Shaping a helical minibinder against a SnoaL-like protein

A proline lodged in a helix is the most distinctive residue of this site, a rigid ring among small, oily and charged neighbours. It belongs to a SnoaL-like domain-containing protein, the target of a 79-residue minibinder.

The target sequence is: MSAASSETEQSRAIVEAMFAAANNGDVEGVLSFLADDVTVIEPLFMPFGKTYHGKDEFLGLAQVLPKYLDVSSITVHHTIADGDRVAACVGITDVAAGKLTQFIEQFTIKDGKIVENRVFYHDAGSLIDMPKVV

The starting binder is: MRRRLSRKQLKRLIKFLERLLAYLERRLKKAERKAKRNKGGDSGDDGEDDKKTIKFLRKVIRGIKAQLRELRRKLRKHQ

Modelled complex:
């Protein structure tokens, strides 16, 4: 097995374990997979859109997000991984519209931790018109 | 236009927020204890970071408590 192939499966395993913790409501588990200086990038067109730096700001995002997205409904359809990068294809219920929204979360892994999470929404739907909260 | 969350969705969101709150309250208590130990003035950077952390955690905790109050009210109405 090549070093790139092993890194790929390690990166995928980290992201999948993080989503498993999230599905169980295991906040400490989720945080354990994040680097202390993690960057989480939410698109600016969302009411919570900004770049979040570090675990504390991530927890601030986690506090506001349930107003817009039903985090308990998150479903990982599959993952695509290459080296230190993982893309998770994800579904979540848009609280305002009451319908499923698809998005991709891209993760970058370094030293066994998530150092970057960038989110790409297929459709912002009703959320694009909502006032900023950050 | 807002859609009403199902009873099951409300329970799951409440549980998630309760777990987040419990974690943040532990973090706040730890930060407050650290800040108390550092009152002796060893490091200004540590003291400044502790104050920023405490202020941030208190803000987020207030937000979660407000959200929980609203979600619990909605759950009672859902029957």
């Amino acid at each position: 097995m090549s070093a790139a192939s092993s890194e790929t499966e390690q990166s995928r395993a980290i992201v999948e374990a993080m989503f498993a913790a999230a599905n169980n409501g295991d906040v400490e588990g989720v945080l354990s997979f994040l680097a202390d200086d993690v960057t989480v990038i939410e698109p600016l067109f969302m009411p919570f859109g900004k770049t979040y730096h570090g675990k504390d700001e991530f927890l601030g995002l986690a506090q506001v997000l349930p107003k817009y997205l039903d985090v308990s409904s998150i479903t990982v359809h599959h993952t695509i991984a290459d080296g230190d990068r993982v893309a998770a294809c994800v579904g979540i219920t848009d609280v305002a519209a009451g319908k499923l929204t698809q998005f991709i979360e891209q993760f970058t892994i370094k030293d066994g931790k998530i150092v970057e999470n960038r989110v790409f929404y297929h459709d912002a739907g009703s959320l694009i018109d909502m006032p900023k909260v950050v | 236009m807002r859609r009403r969350l199902s009873r099951k969705q409300l329970k799951r969101l409440i549980k998630f927020l309760e777990r987040l709150l419990a974690y943040l309250e532990r973090r706040l208590k730890k930060a407050e204890r650290k800040a108390k130990r550092n009152k002796g003035g060893d490091s200004g950077d540590d003291g400044e970071d502790d104050k920023k952390t405490i202020k941030f955690l208190r803000k987020v905790i207030r937000g979660i408590k407000a959200q929980l109050r609203e979600l619990r009210r909605k759950l009672r109405k859902h029957q």

Every structure and every effect on binding described here comes from computation, with nothing measured. Each design makes one swap in the binder and is compared with the reference, the best design so far. The starting binder, our first reference, cannot be placed on the target with confidence.

What happens on changing tyrosine 23 to arginine, in the binder's first helix? The design is predicted to bind worse. An aromatic ring gives way to a flexible, positive side chain, but neither version has a reliable position on the target, so contacts cannot explain the result.

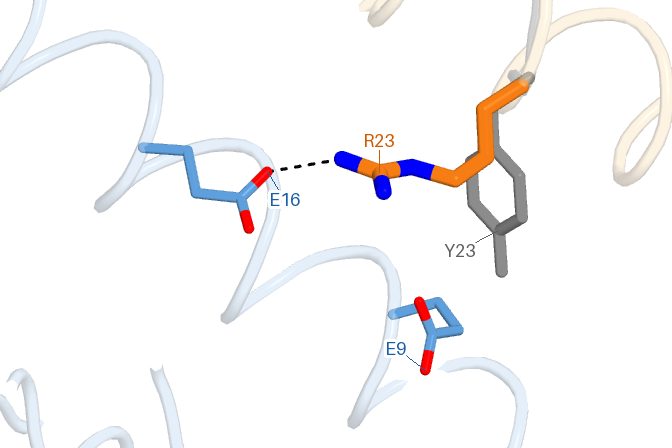
Tyrosine 23 to arginine near the target's Glu9 and Glu16, with the old binder laid onto the new pose, the old side chain gray, the new one orange and target residues blue. These views use one predicted model apiece and draw its polar contacts as dashes; the description keeps to bonds found in a majority of the models.

How about phenylalanine 56 to methionine, in the second helix? This ranks worse. Methionine keeps the position oily while giving up the flat ring. The binder's placement remains uncertain, leaving no particular contact to blame.

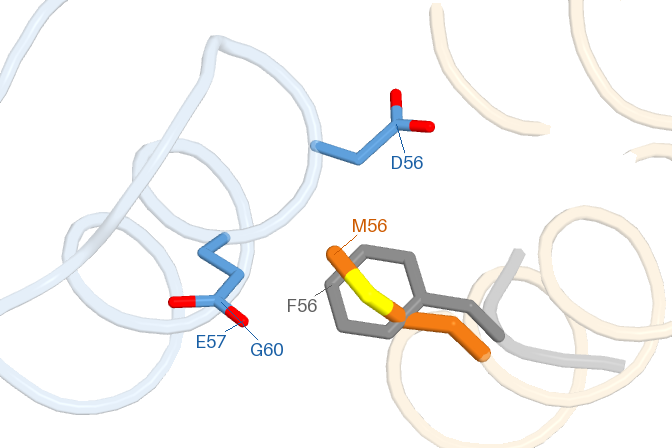
Phenylalanine 56 to methionine, with the target's Asp56, Glu57 and Gly60.

What does glutamine 67 to aspartate do, farther along the second helix? The modelled interaction gets stronger. The binder now takes up a well-defined position, with its Asp67 forming a hydrogen bond to the target's Gln63 and a salt bridge with the target's Lys67. Glutamine can make hydrogen bonds but has no charge to offer a lysine, so the new charge pair plausibly helps fix the binder in place. This design becomes the reference.

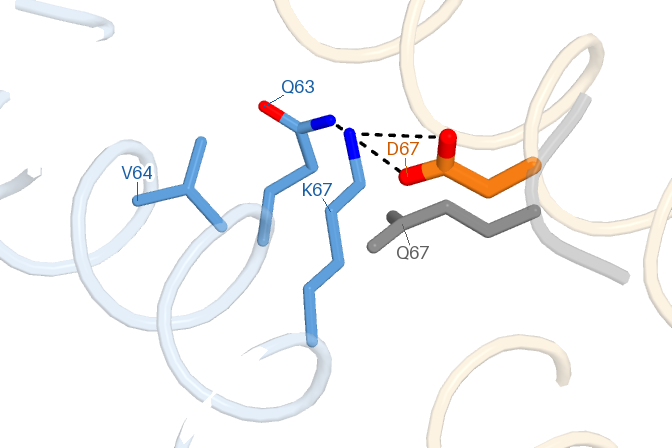
Glutamine 67 to aspartate, with the target's Gln63, Val64 and Lys67.

What follows from changing arginine 27 to tyrosine in the first helix? The design is predicted to bind far worse. In the reference, the binder's Arg27 forms a salt bridge with the target's Asp56. Neutral tyrosine cannot do that, and the whole arrangement becomes uncertain again, suggesting that this bridge is an anchor.

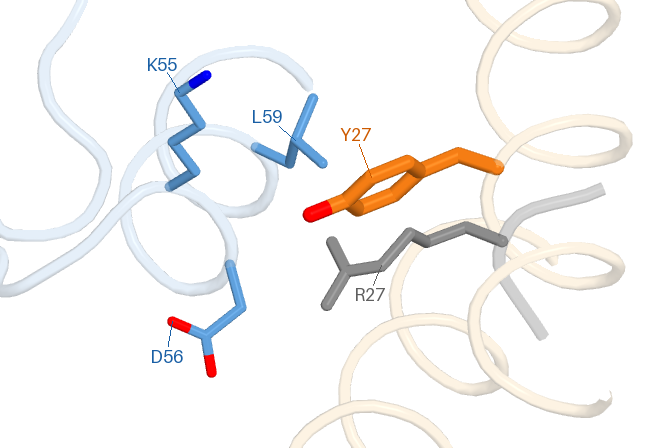
Arginine 27 to tyrosine, with the target's Lys55, Asp56 and Leu59.

How does threonine 53 to glutamate fare in the second helix? It is expected to hurt. The binder's threonine only grazes the target's Asp56, and with glutamate the binder loses its settled position. A likely cause is repulsion from a negative charge brought close to that aspartate.

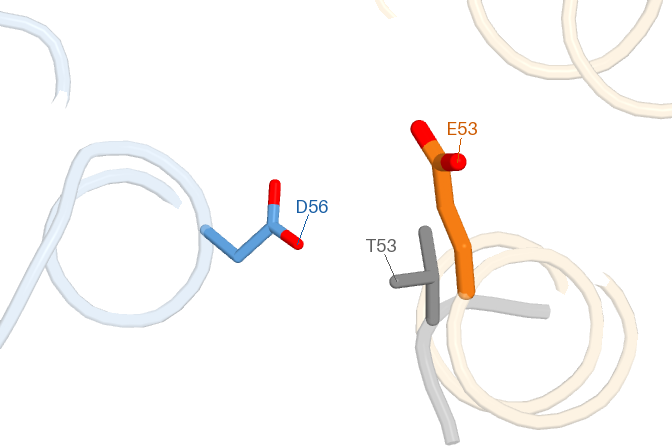
Threonine 53 to glutamate, with the target's Asp56.

What is the effect of arginine 19 to serine in the first helix? The design ranks about the same. The binder's Arg19 hydrogen-bonds to the backbone of the target's Asn24 and Gly25 and lies against the glycine, whereas the short serine just brushes Gly25 and Val27. Meanwhile the binder's Phe16 gains contact with the target's Val71, which may offset the loss. The reference keeps its arginine.

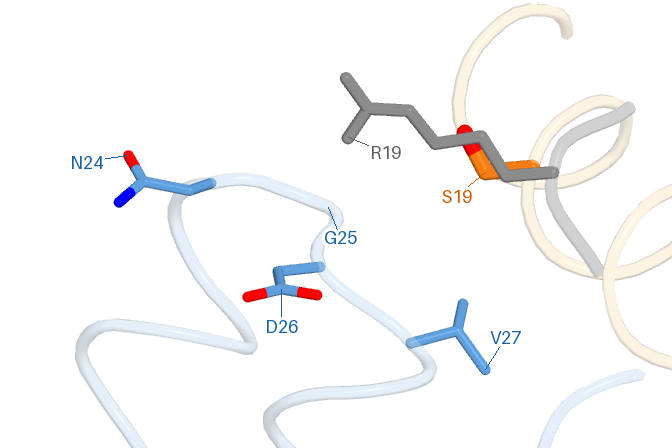
Arginine 19 to serine, with the target's Asn24, Gly25, Asp26 and Val27.

One turn away, what comes of phenylalanine 16 to methionine? The modelled interaction gets weaker. The binder's Phe16 rests against the target's Gly25, Val27 and Pro66, the helical proline. With methionine, the binder can no longer be placed reliably. A broad, rigid ring probably covers this nonpolar patch better than a thin, flexible chain does.

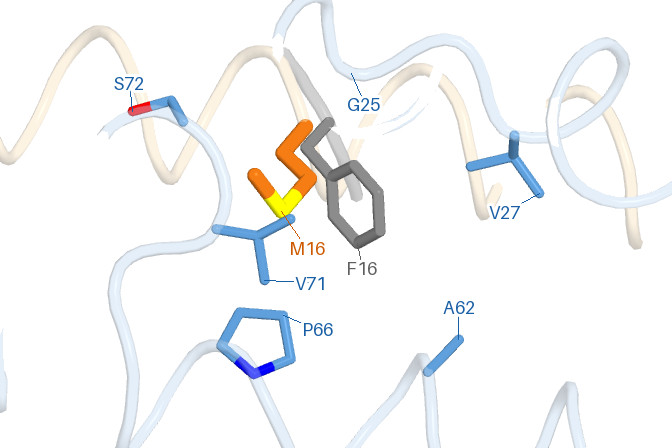
Phenylalanine 16 to methionine, with target residues including Gly25, Val27 and Pro66.

Back in the second helix, what about phenylalanine 56 to histidine? The design is predicted to bind far better. The binder's phenylalanine lies against the target's Asp56 and Glu57, a very polar setting for an oily ring. Histidine keeps both contacts and adds a hydrogen bond to the backbone of that aspartate. A ring that can also donate a hydrogen bond seems to suit this acidic edge, and the methionine tried earlier offered neither feature. His56 joins Asp67 in the new reference.

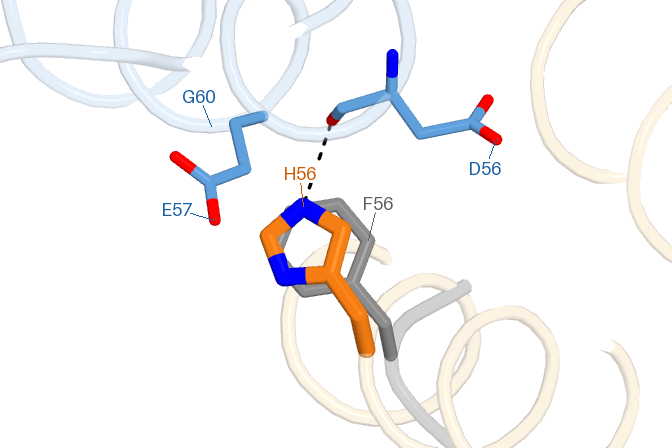
Phenylalanine 56 to histidine, with the target's Asp56, Glu57 and Gly60.

What happens with leucine 20 to alanine in the first helix? This ranks worse. The binder's Leu20 nestles among the target's Val27, Ala62 and Gln63, while alanine reaches only the valine. The smaller side chain presumably leaves a gap where leucine buried nonpolar surface.

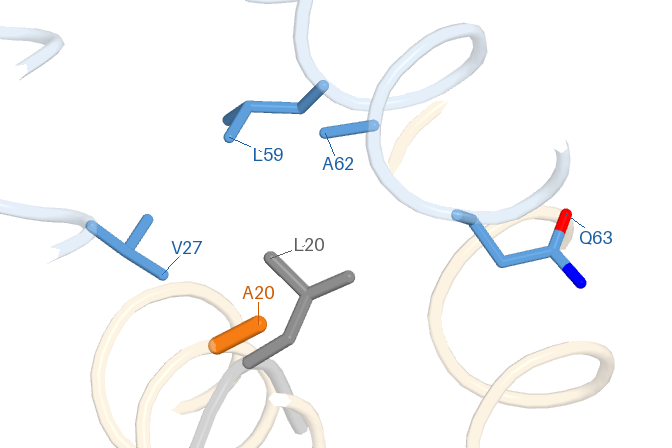
Leucine 20 to alanine, with the target's Val27, Leu59, Ala62 and Gln63.

How does the binder respond to arginine 27 to methionine? The modelled interaction gets much weaker. Methionine resembles the long stem of arginine but lacks the charged tip that pairs with the target's Asp56, and the binder's placement becomes doubtful. Since tyrosine had the same effect, the missing charge is the likely explanation.

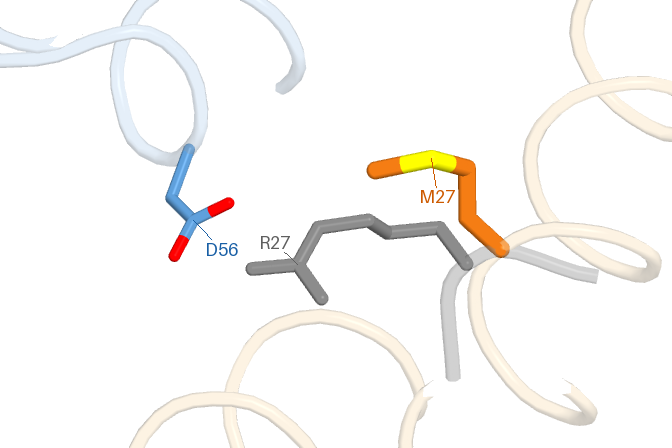
Arginine 27 to methionine, with the target's Asp56.

What about lysine 74 to glutamine, near the end of the second helix? Predicted binding is essentially unchanged. Neither side chain keeps up a contact with the target, so the charge removed here appears to matter little. The reference stays as it is.

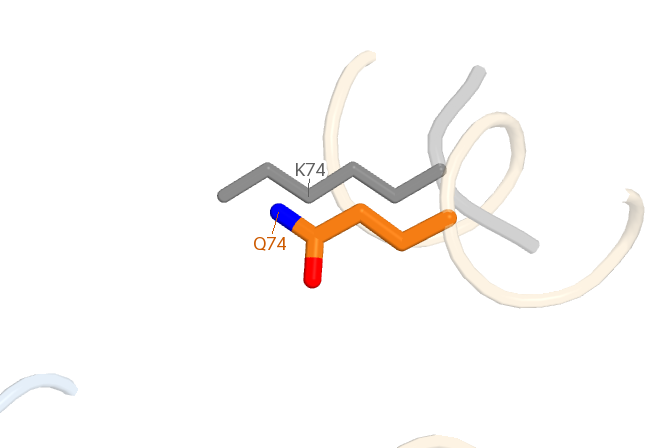
Lysine 74 to glutamine, with no target residue close enough to be drawn.

Returning to the first helix, what does tyrosine 23 to alanine do? It is expected to help. The binder's Tyr23 presses against the target's Glu28, Leu31 and Leu59, while alanine makes only glancing contact with Val27 and Glu28. Elsewhere, the binder's Arg27 comes to rest against the target's Lys55, and its Leu5 loses contact with the target's Val95. Removing bulk may let the helix seat more comfortably, which would also fit the earlier result with the large arginine. A side chain can touch the target without earning its place. Ala23 is carried into the reference.

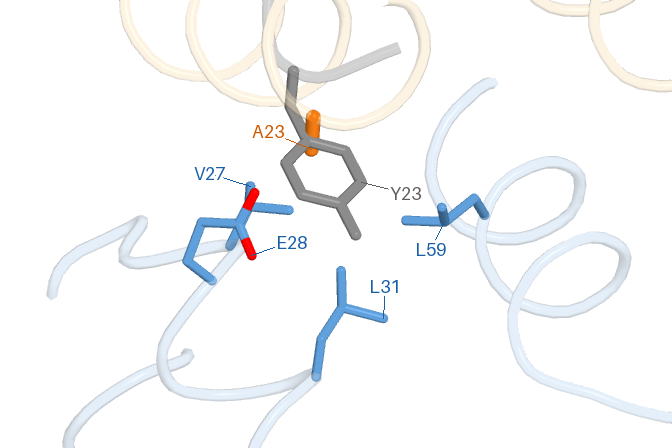
Tyrosine 23 to alanine, with the target's Val27, Glu28, Leu31 and Leu59.

What is the result of arginine 26 to methionine, a turn farther on? The design is predicted to bind worse. The binder's Arg26 lies along the target's Glu28 and forms a salt bridge with it, whereas methionine finds no lasting partner. The hydrogen bond from the binder's Arg12 to the target's Ser72 also disappears. The charge pair probably steadies the helix well beyond its own position.

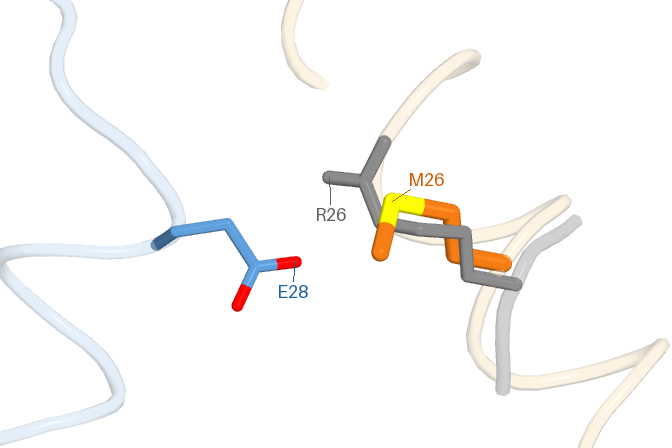
Arginine 26 to methionine, with the target's Glu28.

What happens on changing aspartate 67 to isoleucine in the second helix? The modelled interaction gets weaker. Isoleucine leans against the target's Pro66 and Lys67, but gives up the salt bridge with that lysine and the hydrogen bond to the target's Gln63. The binder also shifts: its Leu13 moves from the target's Pro66 to Asp70, its Phe16 trades Val27 for Val71 and Ser72, and its Arg12 lets go of Ser72. Aspartate outranks both glutamine and isoleucine, suggesting that its charge helps hold the helices in register.

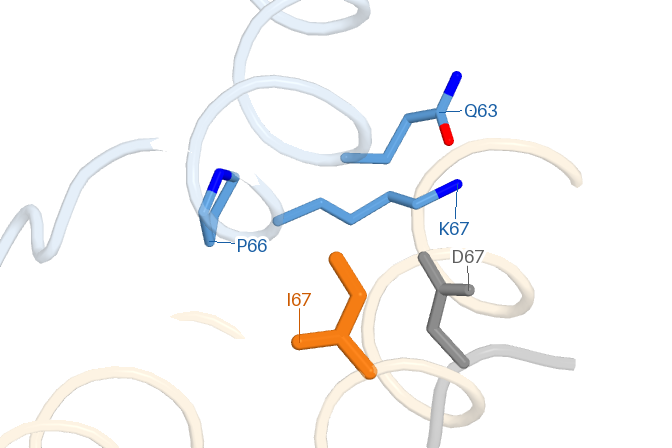
Aspartate 67 to isoleucine, with the target's Gln63, Pro66 and Lys67.

How does leucine 20 to asparagine turn out? The design ranks far worse. By now the binder's Leu20 touches the target's Leu59 as well as Val27, Ala62 and Gln63. Asparagine is close to leucine in size but polar, and with it the binder has no dependable position. Taken with the alanine result, this suggests that the spot needs both bulk and nonpolar character.

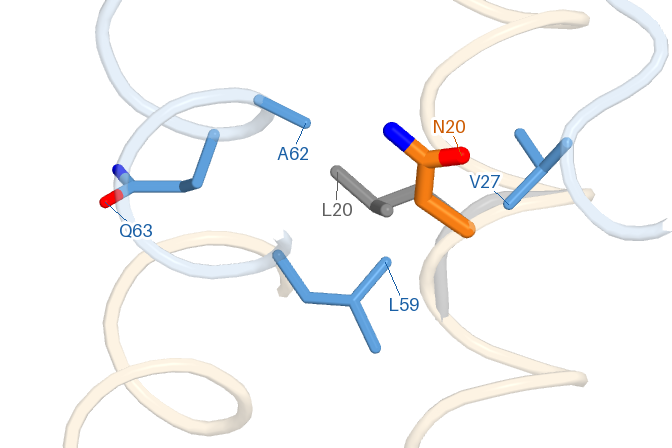
Leucine 20 to asparagine, with the variant laid onto the earlier design's pose beside the target's Val27, Leu59, Ala62 and Gln63.

What does glycine 63 to asparagine bring to the second helix? The design is predicted to bind better. With no side chain, the binder's glycine hardly meets the target's Gln63, whereas asparagine sits against it. No new hydrogen bond is seen, so the gain may come from filling a gap, and perhaps from stiffening a helix that glycine tends to loosen. Asn63 enters the reference.

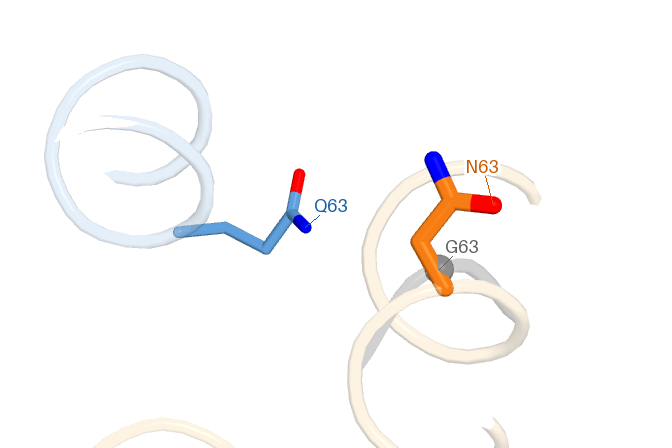
Glycine 63 to asparagine, with the target's Gln63.

And glutamate 70 to aspartate, farther down the same helix? The modelled interaction stays about as strong. The swap shortens the side chain and keeps its charge, and neither form holds on to any target residue. The reference retains glutamate.

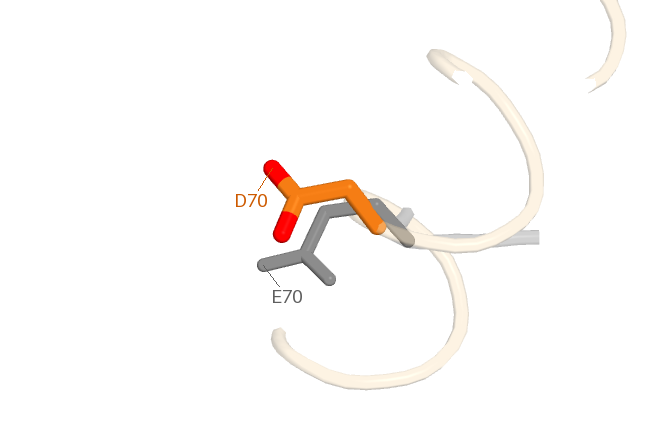
Glutamate 70 to aspartate, with no target residue close enough to be drawn.

What does arginine 27 to tyrosine do in the present reference? It is expected to hurt. This time the binder keeps a defined position, with tyrosine against the target's Lys55, which arginine also touched, and Leu59. However, the salt bridge to the target's Asp56 is gone, and the binder's Leu20 loses contact with Leu59. The penalty is milder than before, perhaps because the interface now has more support, but the ring still seems a poor substitute for the charge.

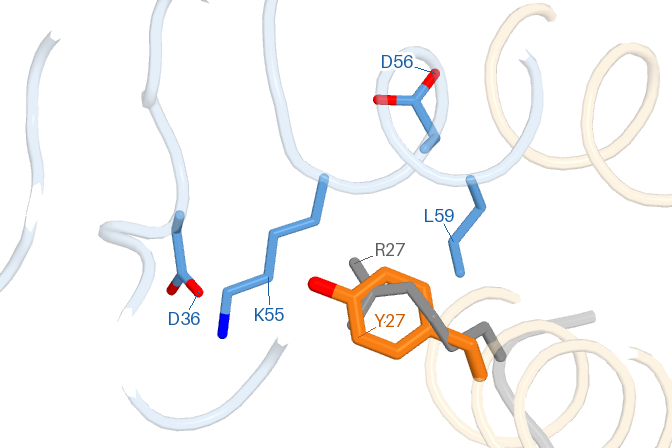
Arginine 27 to tyrosine, with the target's Asp36, Lys55, Asp56 and Leu59.

How does threonine 53 to glutamate fare in this same setting? The design is predicted to bind worse. Where the binder's threonine only skims the target's Asp56, glutamate presses against it and brings the negative charges close together. That supports repulsion as the explanation for the earlier result too. The reference keeps its threonine.

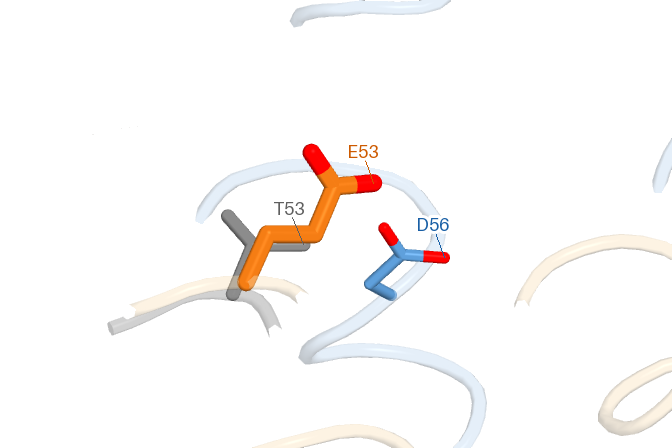
Threonine 53 to glutamate, with the target's Asp56.

The best design overall therefore carries four swaps: glutamine 67 to aspartate, phenylalanine 56 to histidine, tyrosine 23 to alanine and glycine 63 to asparagine. It is predicted to bind far better than the starting binder, and its interface is modelled with confidence.

Its sequence is: MRRRLSRKQLKRLIKFLERLLAALERRLKKAERKAKRNKGGDSGDDGEDDKKTIKHLRKVIRNIKADLRELRRKLRKHQ

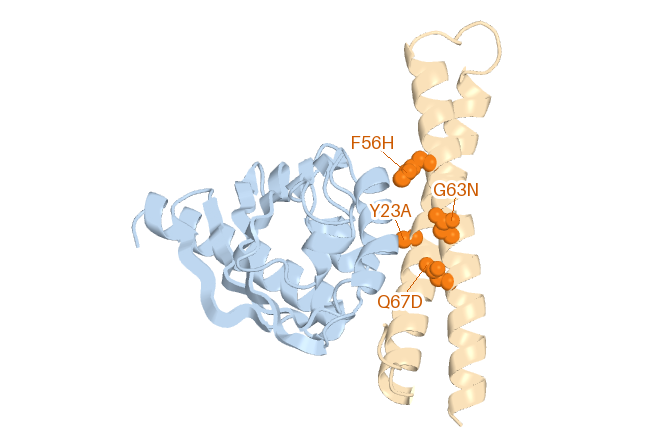
The whole final complex, with the target pale blue, the binder pale orange and the side chains that differ from the start shown as orange spheres.

What, then, does this target want from a binder? The predictions favor a nonpolar centre framed by matched charges. In the centre, the binder needs an aromatic ring like Phe16 over the target's Gly25, Val27 and Pro66, and a sizeable oily side chain like Leu20 among the target's Val27, Leu59, Ala62 and Gln63. The binder's Leu13, Leu24, Leu57, Val60 and Ile64 add further contact, though none was varied.

Around that centre, the predictions favor arginines at binder positions 26 and 27, facing the target's Glu28 and Asp56, and aspartate at binder position 67, facing the target's Lys67 and Gln63. They also favor histidine at binder position 56, bonded to the backbone of the target's Asp56, a small residue at binder position 23, and asparagine over glycine at binder position 63. The binder's positions 19, 70 and 74 tolerate the swaps tried. The changes expected to hurt, and so to avoid, are neutralizing those charge pairs, shrinking Leu20 or making it polar, removing the ring of Phe16, crowding binder position 23, and placing an acid at binder position 53 beside the target's Asp56.